# Designing a minibinder against a YCII-related protein

The target was a YCII-related domain-containing protein from Propionibacteriales.

Target sequence: MQFLISVMGDETGTATPEELAATAEFNQRLEAAGQFVFVDGLAAPSTATVVDARGEAPVITDGPFLETKEYLAGFWIIEAPDRETALRLAAEGSKACNGVVEVRPFQTL

Starting binder sequence: SRLEELKLKFYEFLANVLKENGISEIAAANKLFAFEKAADDVDSEEELKEKFKDMLKDILKNTDVDFDDIEDEIDELYDEFNQ

Modelled complex:
């Protein structure tokens, strides 16, 4: 099963050298266990653009879809056999990056 | 080990670069992952420095940062480490 582990950020978070090392080690453990699919981060919400082209002409609006204090800053995509395993991995990721994470399964079809 | 000590110095440098440029750790995570994989296979401190430069070049490619300045700073850090 694949899970999205979303990292919630704000403008006050900064990485320490220890957090960089811990995150690197966590990613290596994920890969070694066959649990790594993908990881990346997003630019600030101020760089976002909302596009709605469902009507006759596209509507393009600068900024994020929702203005929030905490926002999606980055994510992992992992492979895990069940939700309990995904939560344990998410706890490791949360501790490693010192961030709050949201765990959400992909819709398996 | 001396390679692990150098890697920690490079992570101190990386943390400052990310902070100065408003780049979150998670935003750099894919590049950091690739660096750690390459770092497992290096035979020398000089090779580790080269891989670290490659990672930072990729992280900073869409920024206003002059990478020649960053490269000089990494070389200075490396030279100080070897004293």
């Amino acid at each position: 099963m694949q899970f999205l582990i979303s990292v919630m950020g704000d403008e006050t978070g900064t990485a320490t050298p220890e957090e960089l090392a811990a995150t690197a080690e966590f990613n290596q453990r994920l890969e070694a266990a066959g649990q790594f699919v993908f990881v990346d981060g997003l630019a600030a919400p101020s760089t976002a653009t909302v596009v709605d082209a469902r009507g006759e002409a596209p509507v393009i609006t600068d900024g994020p879809f929702l203005e929030t204090k905490e926002y999606l800053a980055g994510f992992w995509i992992i492979e895990a056999p069940d939700r309990e395993t995904a939560l344990r991995l998410a706890a490791e990721g949360s501790k490693a990056c010192n961030g709050v994470v949201e765990v959400r399964p992909f819709q398996t079809l | 080990s001396r390679l692990e000590e150098l890697k920690l110095k490079f992570y101190e440098f990386l943390a400052n670069v990310l902070k100065e440029n408003g780049i979150s750790e998670i935003a750099a995570a894919n590049k950091l992952f690739a660096f750690e994989k390459a770092a497992d296979d290096v035979d020398s401190e000089e090779e580790l420095k080269e891989k670290f430069k490659d990672m930072l070049k990729d992280i900073l490619k869409n920024t206003d940062v002059d990478f020649d300045d960053i490269e000089d700073e990494i070389d200075e850090l490396y030279d100080e480490f070897n004293q």

All structures and binding outcomes described here were predicted by computation rather than measured.

## Trial 1: A15G/I26P/D40R

In the starting binder, the first reference, A15 touched target P17 and D40 grazed target Q28. Binder I26 lay against target V7, G74, W76 and C97, its backbone hydrogen-bonded to that of G41. The predicted consequence of A15G/I26P/D40R was much weaker binding. No reliable complex emerged. Proline lacks an amide hydrogen and glycine loosens helices, so either may have disturbed the binding surface.

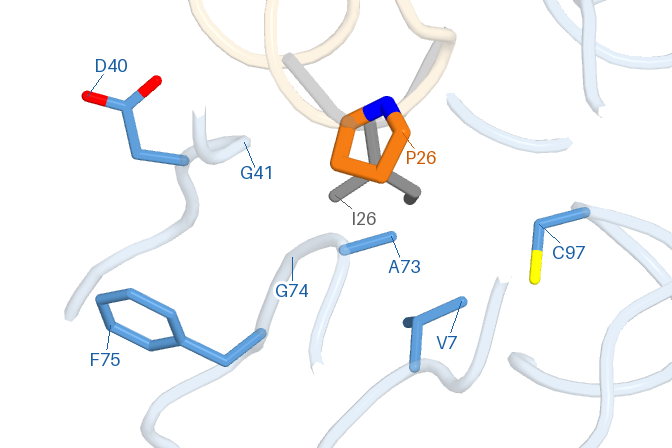
I26P near target V7, G41 and G74, with the old side chain gray, the new one orange and target residues blue. These views use one predicted model apiece and draw its polar contacts as dashes; the text goes by what most predictions agree on, which may be fewer bonds.

## Trial 2: I26V/E36K

Binder I26 rested on the target's strands, while E36 touched target A24 and hydrogen-bonded to Q28. Following I26V/E36K, predicted binding was impaired. The binder's placement became uncertain, leaving valine's smaller surface and the charge reversal as possible causes.

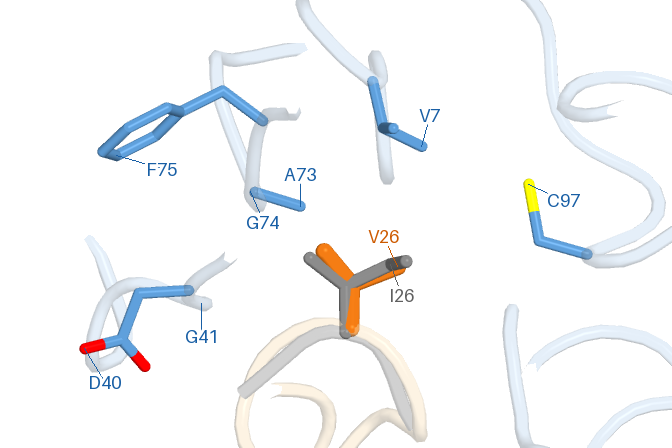
I26V beside target V7, G74 and C97.

## Trial 3: L18Q/A27I/K37Q

Binder L18 met target L20, A27 met target G41, and K37 formed a salt bridge with target E31. The L18Q/A27I/K37Q variant was expected to bind far more weakly than the reference. It had no dependable bound structure. Glutamine could not have preserved the salt bridge, and isoleucine may have crowded the target strand.

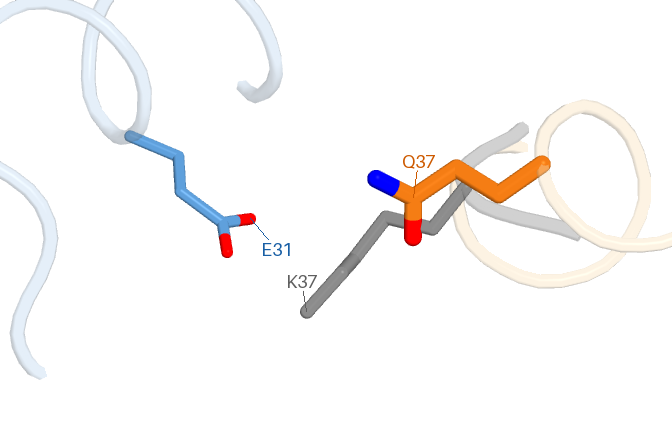
K37Q opposite target E31.

## Trial 4: N30W/L32A/K37R

On the binder's second helix, N30 touched target V39, L32 covered target L20 and A24, and K37 paired with target E31. For N30W/L32A/K37R, the prediction was a large loss of binding. The modelled arrangement was unreliable, but tryptophan's bulk or the removal of leucine's nonpolar surface could have been responsible.

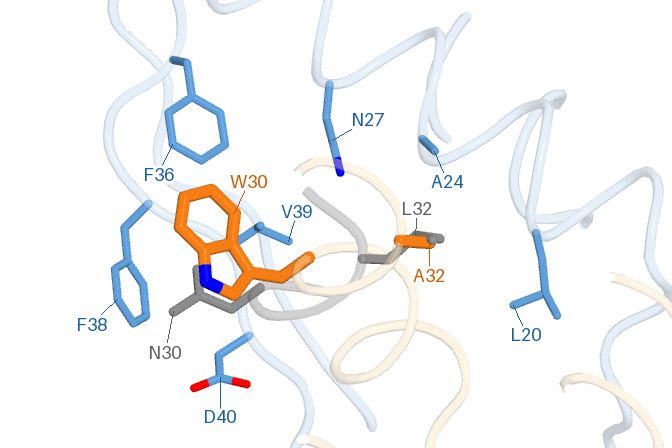
N30W/L32A among target L20, A24 and V39.

## Trial 5: K19Y/F33M

Binder K19 brushed target T14, and F33 lay against target N27, E31 and F36. After K19Y/F33M, computed binding declined. No convincing complex was available to explain why, although flexible methionine might have been a poor substitute for a flat aromatic ring.

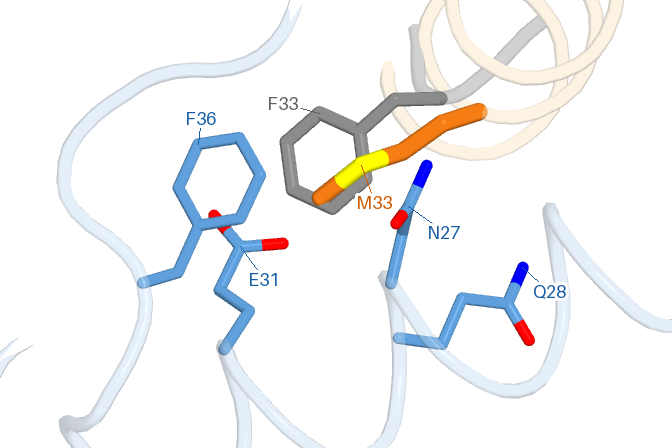
F33M near target N27, E31 and F36.

## Trial 6: L14V/S24L/A27R

Binder L14 contacted target L20, loop residue S24 skimmed target A73, and A27 sat against target G41. Much weaker binding was expected of L14V/S24L/A27R. The binder could not be placed reliably. As in trial 3, position 27 had grown, hinting at limited room there, though neither trial isolated that swap.

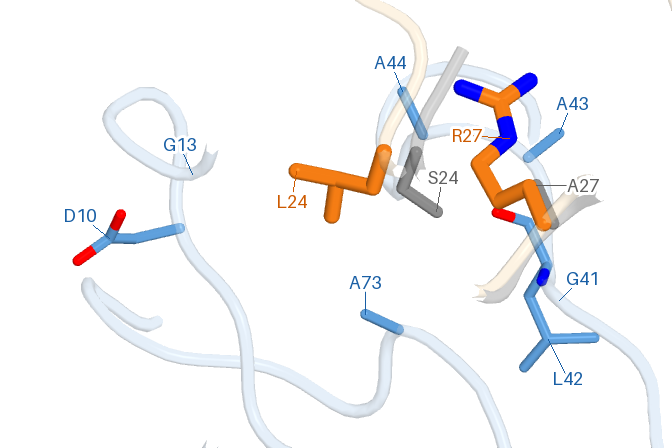
S24L/A27R beside target G41, L42 and A73.

## Trial 7: K19D/A29Y/E36K

Binder K19 lay near target T14, A29 touched target V39, and E36 bonded to target Q28. The computed effect of K19D/A29Y/E36K was a steep fall in binding. The contacts remained unresolved. Tyrosine may have been too large for an alanine site, and either charge reversal could have contributed.

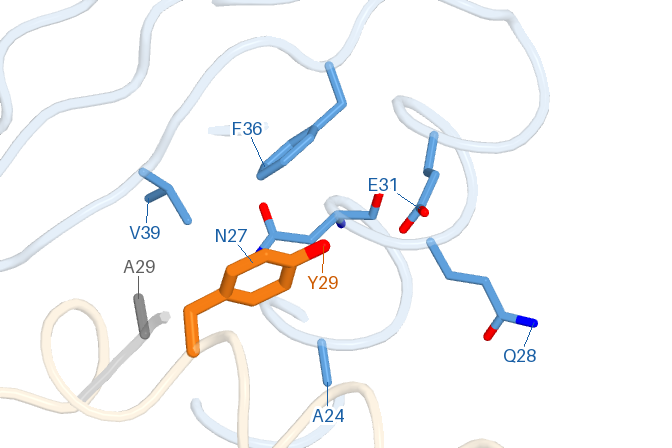
A29Y near target N27, F36 and V39.

## Trial 8: Y11V/A15G

On the binder's first helix, Y11 touched target A21 and A15 touched target P17. Following Y11V/A15G, modelled binding weakened. No trustworthy arrangement was found. Valine and glycine are both poor helix formers, so this helix may have become less stable.

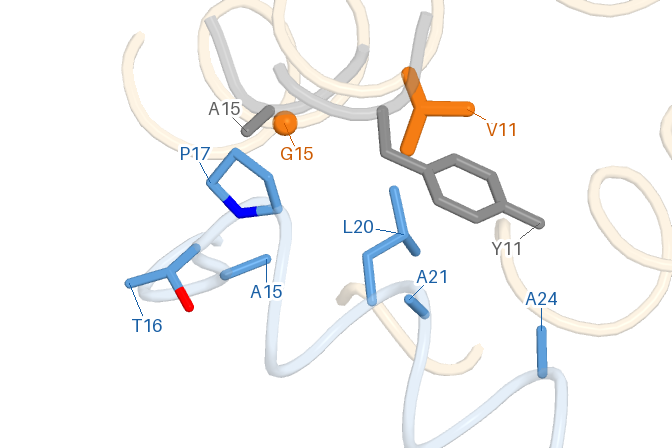
Binder Y11V/A15G facing target P17, L20 and A21.

## Trial 9: E25K/I26T

Binder E25 touched target A15 and L20 and hydrogen-bonded to T23, but lay against the similarly charged E19. Binder I26 occupied the nonpolar patch around target V7. The E25K/I26T variant was expected to bind about as tightly as the reference, which remained the starting design.

K25 formed a salt bridge with target E19 and a hydrogen bond to the backbone of C97. However, T26 only grazed the strands, and binder K37 lost its packing against target E31. Better charge pairing may have offset poorer packing.

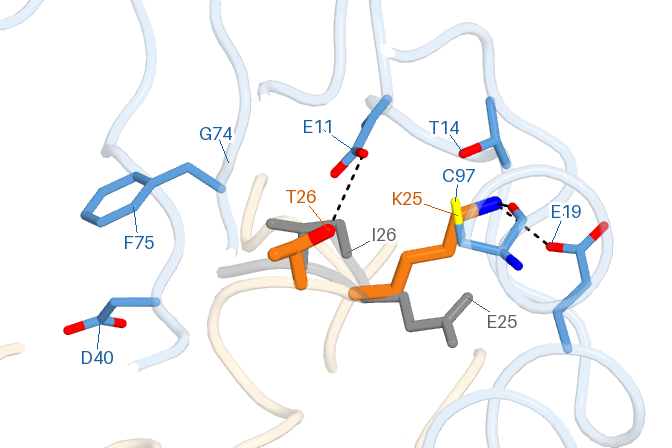
E25K/I26T near target E19, G74 and C97.

## Trial 10: K19R/S24N

Binder K19 and S24 made only glancing contact with target T14 and A73, respectively. The predicted consequence of K19R/S24N was much stronger binding, and this variant became the reference.

R19 hydrogen-bonded to the backbone of target A15 and lay along P17 and L20. N24 touched target G41 and bonded to the backbone of A73. Binder N30 gained a hydrogen bond to target D40, while binder L14 and A15 lost their contacts. Both new side chains reach farther than the old, which probably let them engage exposed target backbone, but their contributions were not separated.

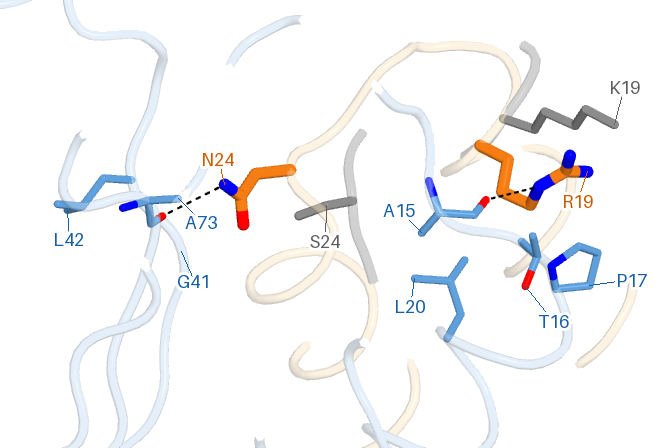
K19R/S24N near target A15, P17, G41 and A73, with the old binder laid onto the new pose.

## Trial 11: N24H/N30S

Binder N24 bonded to the backbone of target A73, and N30 to target D40 and the backbone of V39. Following N24H/N30S, the modelled complex showed impaired binding. H24 touched A73 without a hydrogen bond, and S30 kept the bond to V39 but not to D40. Asparagine's amide probably suited these sites better.

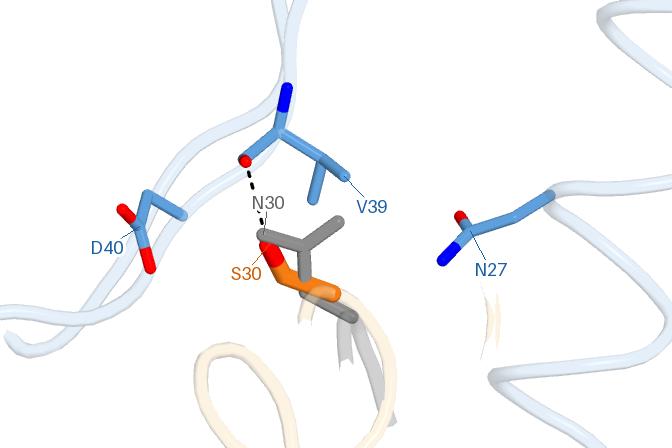
N30S beside target N27, V39 and D40.

## Trial 12: I26L/E36S

Binder I26 contacted target V7, D40, G41, G74, W76 and C97, while E36 bonded to target Q28. The I26L/E36S variant was expected to bind more weakly than the reference. S36 kept the bond, but L26 traded target D40, G41 and C97 for V39 and F75, and binder N30 lost its bond to D40. Leucine's different branching may have shifted the fit.

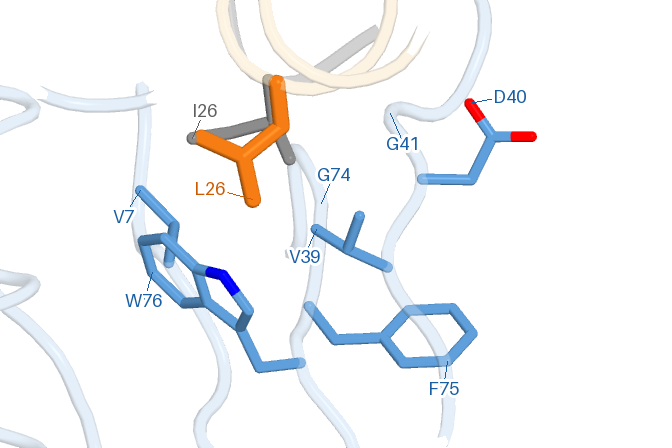
I26L against target V7, V39, F75 and W76.

## Trial 13: Y11I/I26M/E36M

Binder Y11 only skimmed target L20, A21 and A24, while I26 covered the target's strands and E36 bonded to its Q28. For Y11I/I26M/E36M, the prediction was improved binding, making it the new reference.

M26 lay against target V7, G74, F75 and W76, M36 met target A24 and Q28, and I11 had no lasting contact. Binder N24 added a bond to the backbone of target L42 and binder A15 regained target P17, although K37 lost packing against target E31. The flexible methionines may have let the binder settle more comfortably, but no single swap could be credited.

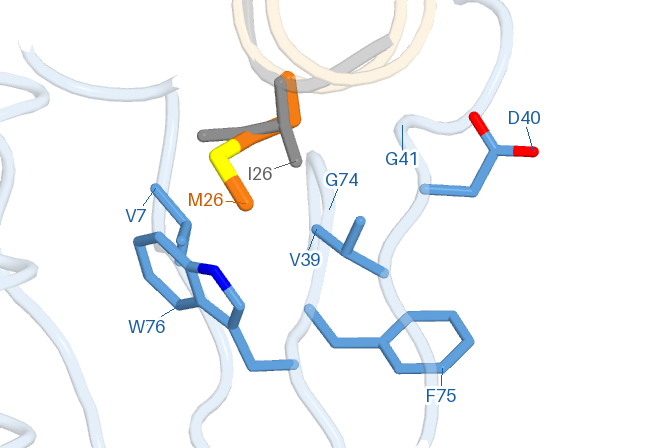
I26M against target V7, G74, F75 and W76.

## Trial 14: N24D/E25F/D40A

Binder N24 bonded to the backbones of target L42 and A73, E25 touched target A15, L20 and C97, and binder D40 had no steady partner. After N24D/E25F/D40A, computed binding worsened. F25 additionally reached target E19 and T23, but D24 lost the backbone bonds. Aspartate's carboxylate cannot donate a hydrogen bond as asparagine's amide does, a likely reason for the decline.

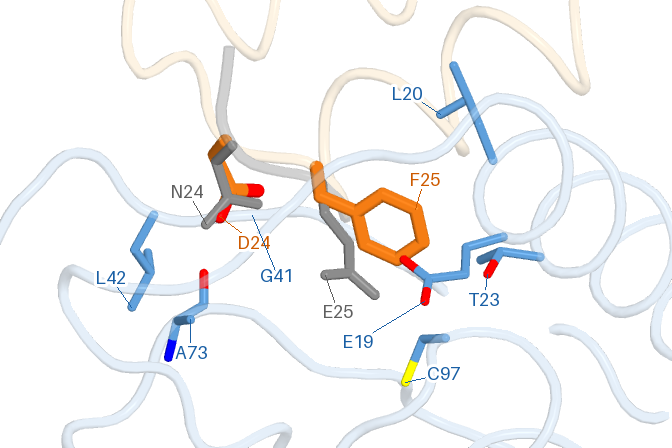
N24D/E25F near target E19, T23, L42 and A73.

## Trial 15: E25F/D40A/L56M

Binder E25 again began against target A15, L20 and C97, while binder D40 and L56 made no persistent target contact. The E25F/D40A/L56M variant was expected to bind more tightly, and it became the reference.

F25 kept glutamate's partners and added target E19 and T23. Binder I11 and E12 gained contact with target P17 as R19 lost it, and M26 left target F75. An uncharged ring plausibly suited this largely nonpolar site beside an acid. The contrast with trial 14 implicated N24D in that earlier loss, although L56M also differed.

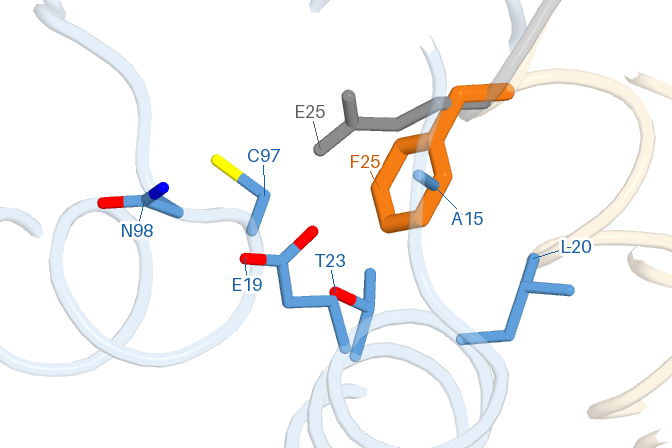
E25F among target A15, E19, L20, T23 and C97.

## Trial 16: N24P/F25L

Binder N24 held the backbones of target L42 and A73, and F25 spanned target A15, E19, L20, T23 and C97. The computed effect of N24P/F25L was weaker binding. P24, with no side-chain donor, merely brushed L42, and L25 fell short of T23. Binder M36 also left target Q28. Either swap could have accounted for the loss.

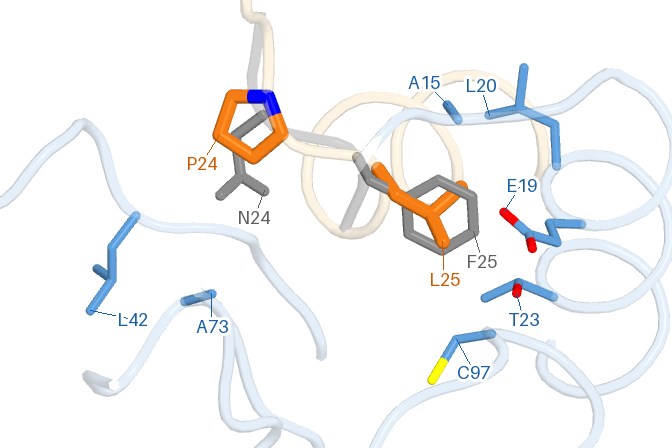
N24P/F25L near target L20, T23, L42 and A73.

## Trial 17: L32Q/F33A

Binder L32 covered target L20 and A24, and F33 spread across target A24, N27, Q28, E31 and F36. Following L32Q/F33A, predicted binding was severely impaired. Q32 retained leucine's partners, whereas A33 reached only A24. Removing the ring was probably the main cost, though a polar amide beside target L20 may have added to it.

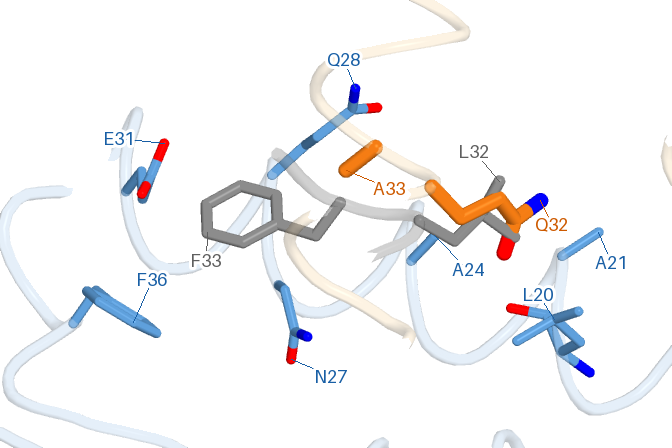
L32Q/F33A facing target L20, A24, N27 and F36.

## Trial 18: F25L/M36E

Binder F25 lay across the target patch containing L20 and T23, and M36 rested on target Q28. Weaker binding was expected of F25L/M36E than of the reference. L25 again missed T23, and E36 only grazed target A24 and Q28. This fitted a preference for the larger ring at position 25, although F25L was never tested alone.

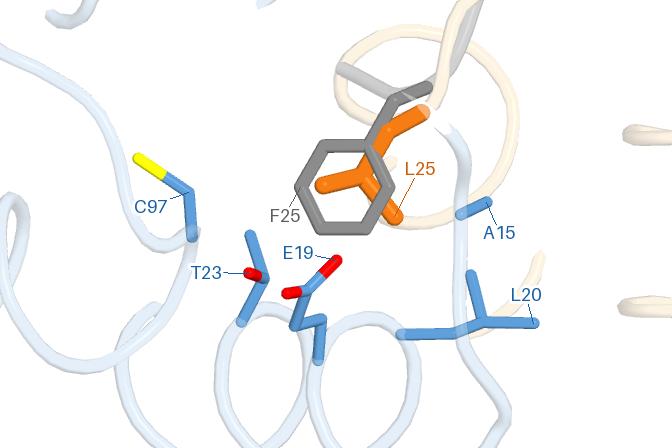
F25L beside target E19, L20, T23 and C97.

## Trial 19: N30L/K37H

Binder N30 hydrogen-bonded to the backbone of target V39, and K37 formed its salt bridge with target E31. The predicted consequence of N30L/K37H was a large drop in binding. L30 still touched V39 but lost the bond, and H37 scarcely reached target Q28 and E31. Losing these polar interactions together was the likely cause.

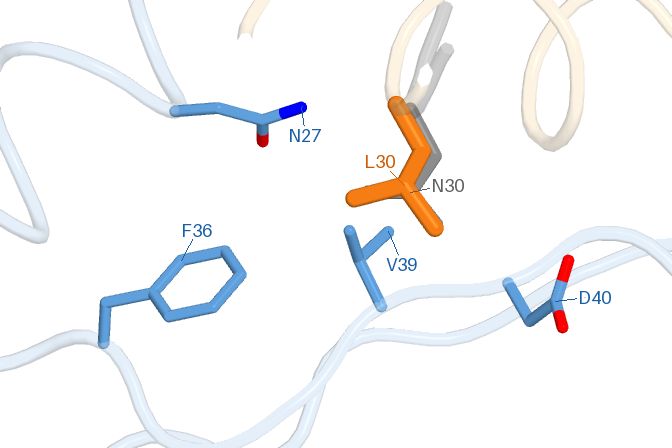
N30L near target N27, V39 and D40.

## The final design and what the target wants

The best design came from trial 15 and was predicted to bind far better than the starting binder, with a confidently modelled interface. It carried Y11I/K19R/S24N/E25F/I26M/E36M/D40A/L56M.

Final binder sequence: SRLEELKLKFIEFLANVLRENGINFMAAANKLFAFMKAAADVDSEEELKEKFKDMMKDILKNTDVDFDDIEDEIDELYDEFNQ

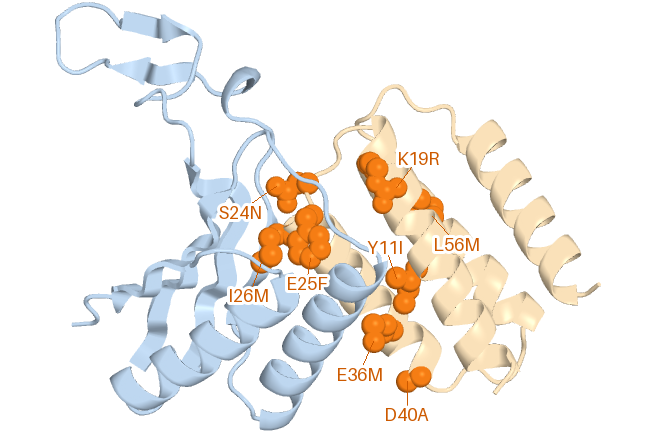
The final complex, with the target pale blue, the binder pale orange and side chains that differ from the start as orange spheres.

The predictions favored an interface carried by the binder's second helix and the loop before it. Nonpolar side chains supplied the packing: phenylalanine at 25 beside target L20 and T23, methionine at 26 over target V7 and W76, and leucine at 32, phenylalanine at 33 and methionine at 36 along the target helix. The first helix added support around target P17 and L20, with arginine favored at 19.

The preferred polar residues had specific partners: asparagine at 24 for the backbones of target L42 and A73, asparagine at 30 for the backbone of target V39, and lysine at 37 for target E31.

Because swaps came in groups, the preference at each position remained an inference. The predictions disfavored designs that removed these polar links, shrank the rings at 25 or 33, enlarged the alanines at 27 or 29, or placed glycine at 15, proline at 24 or 26, or lysine at 36.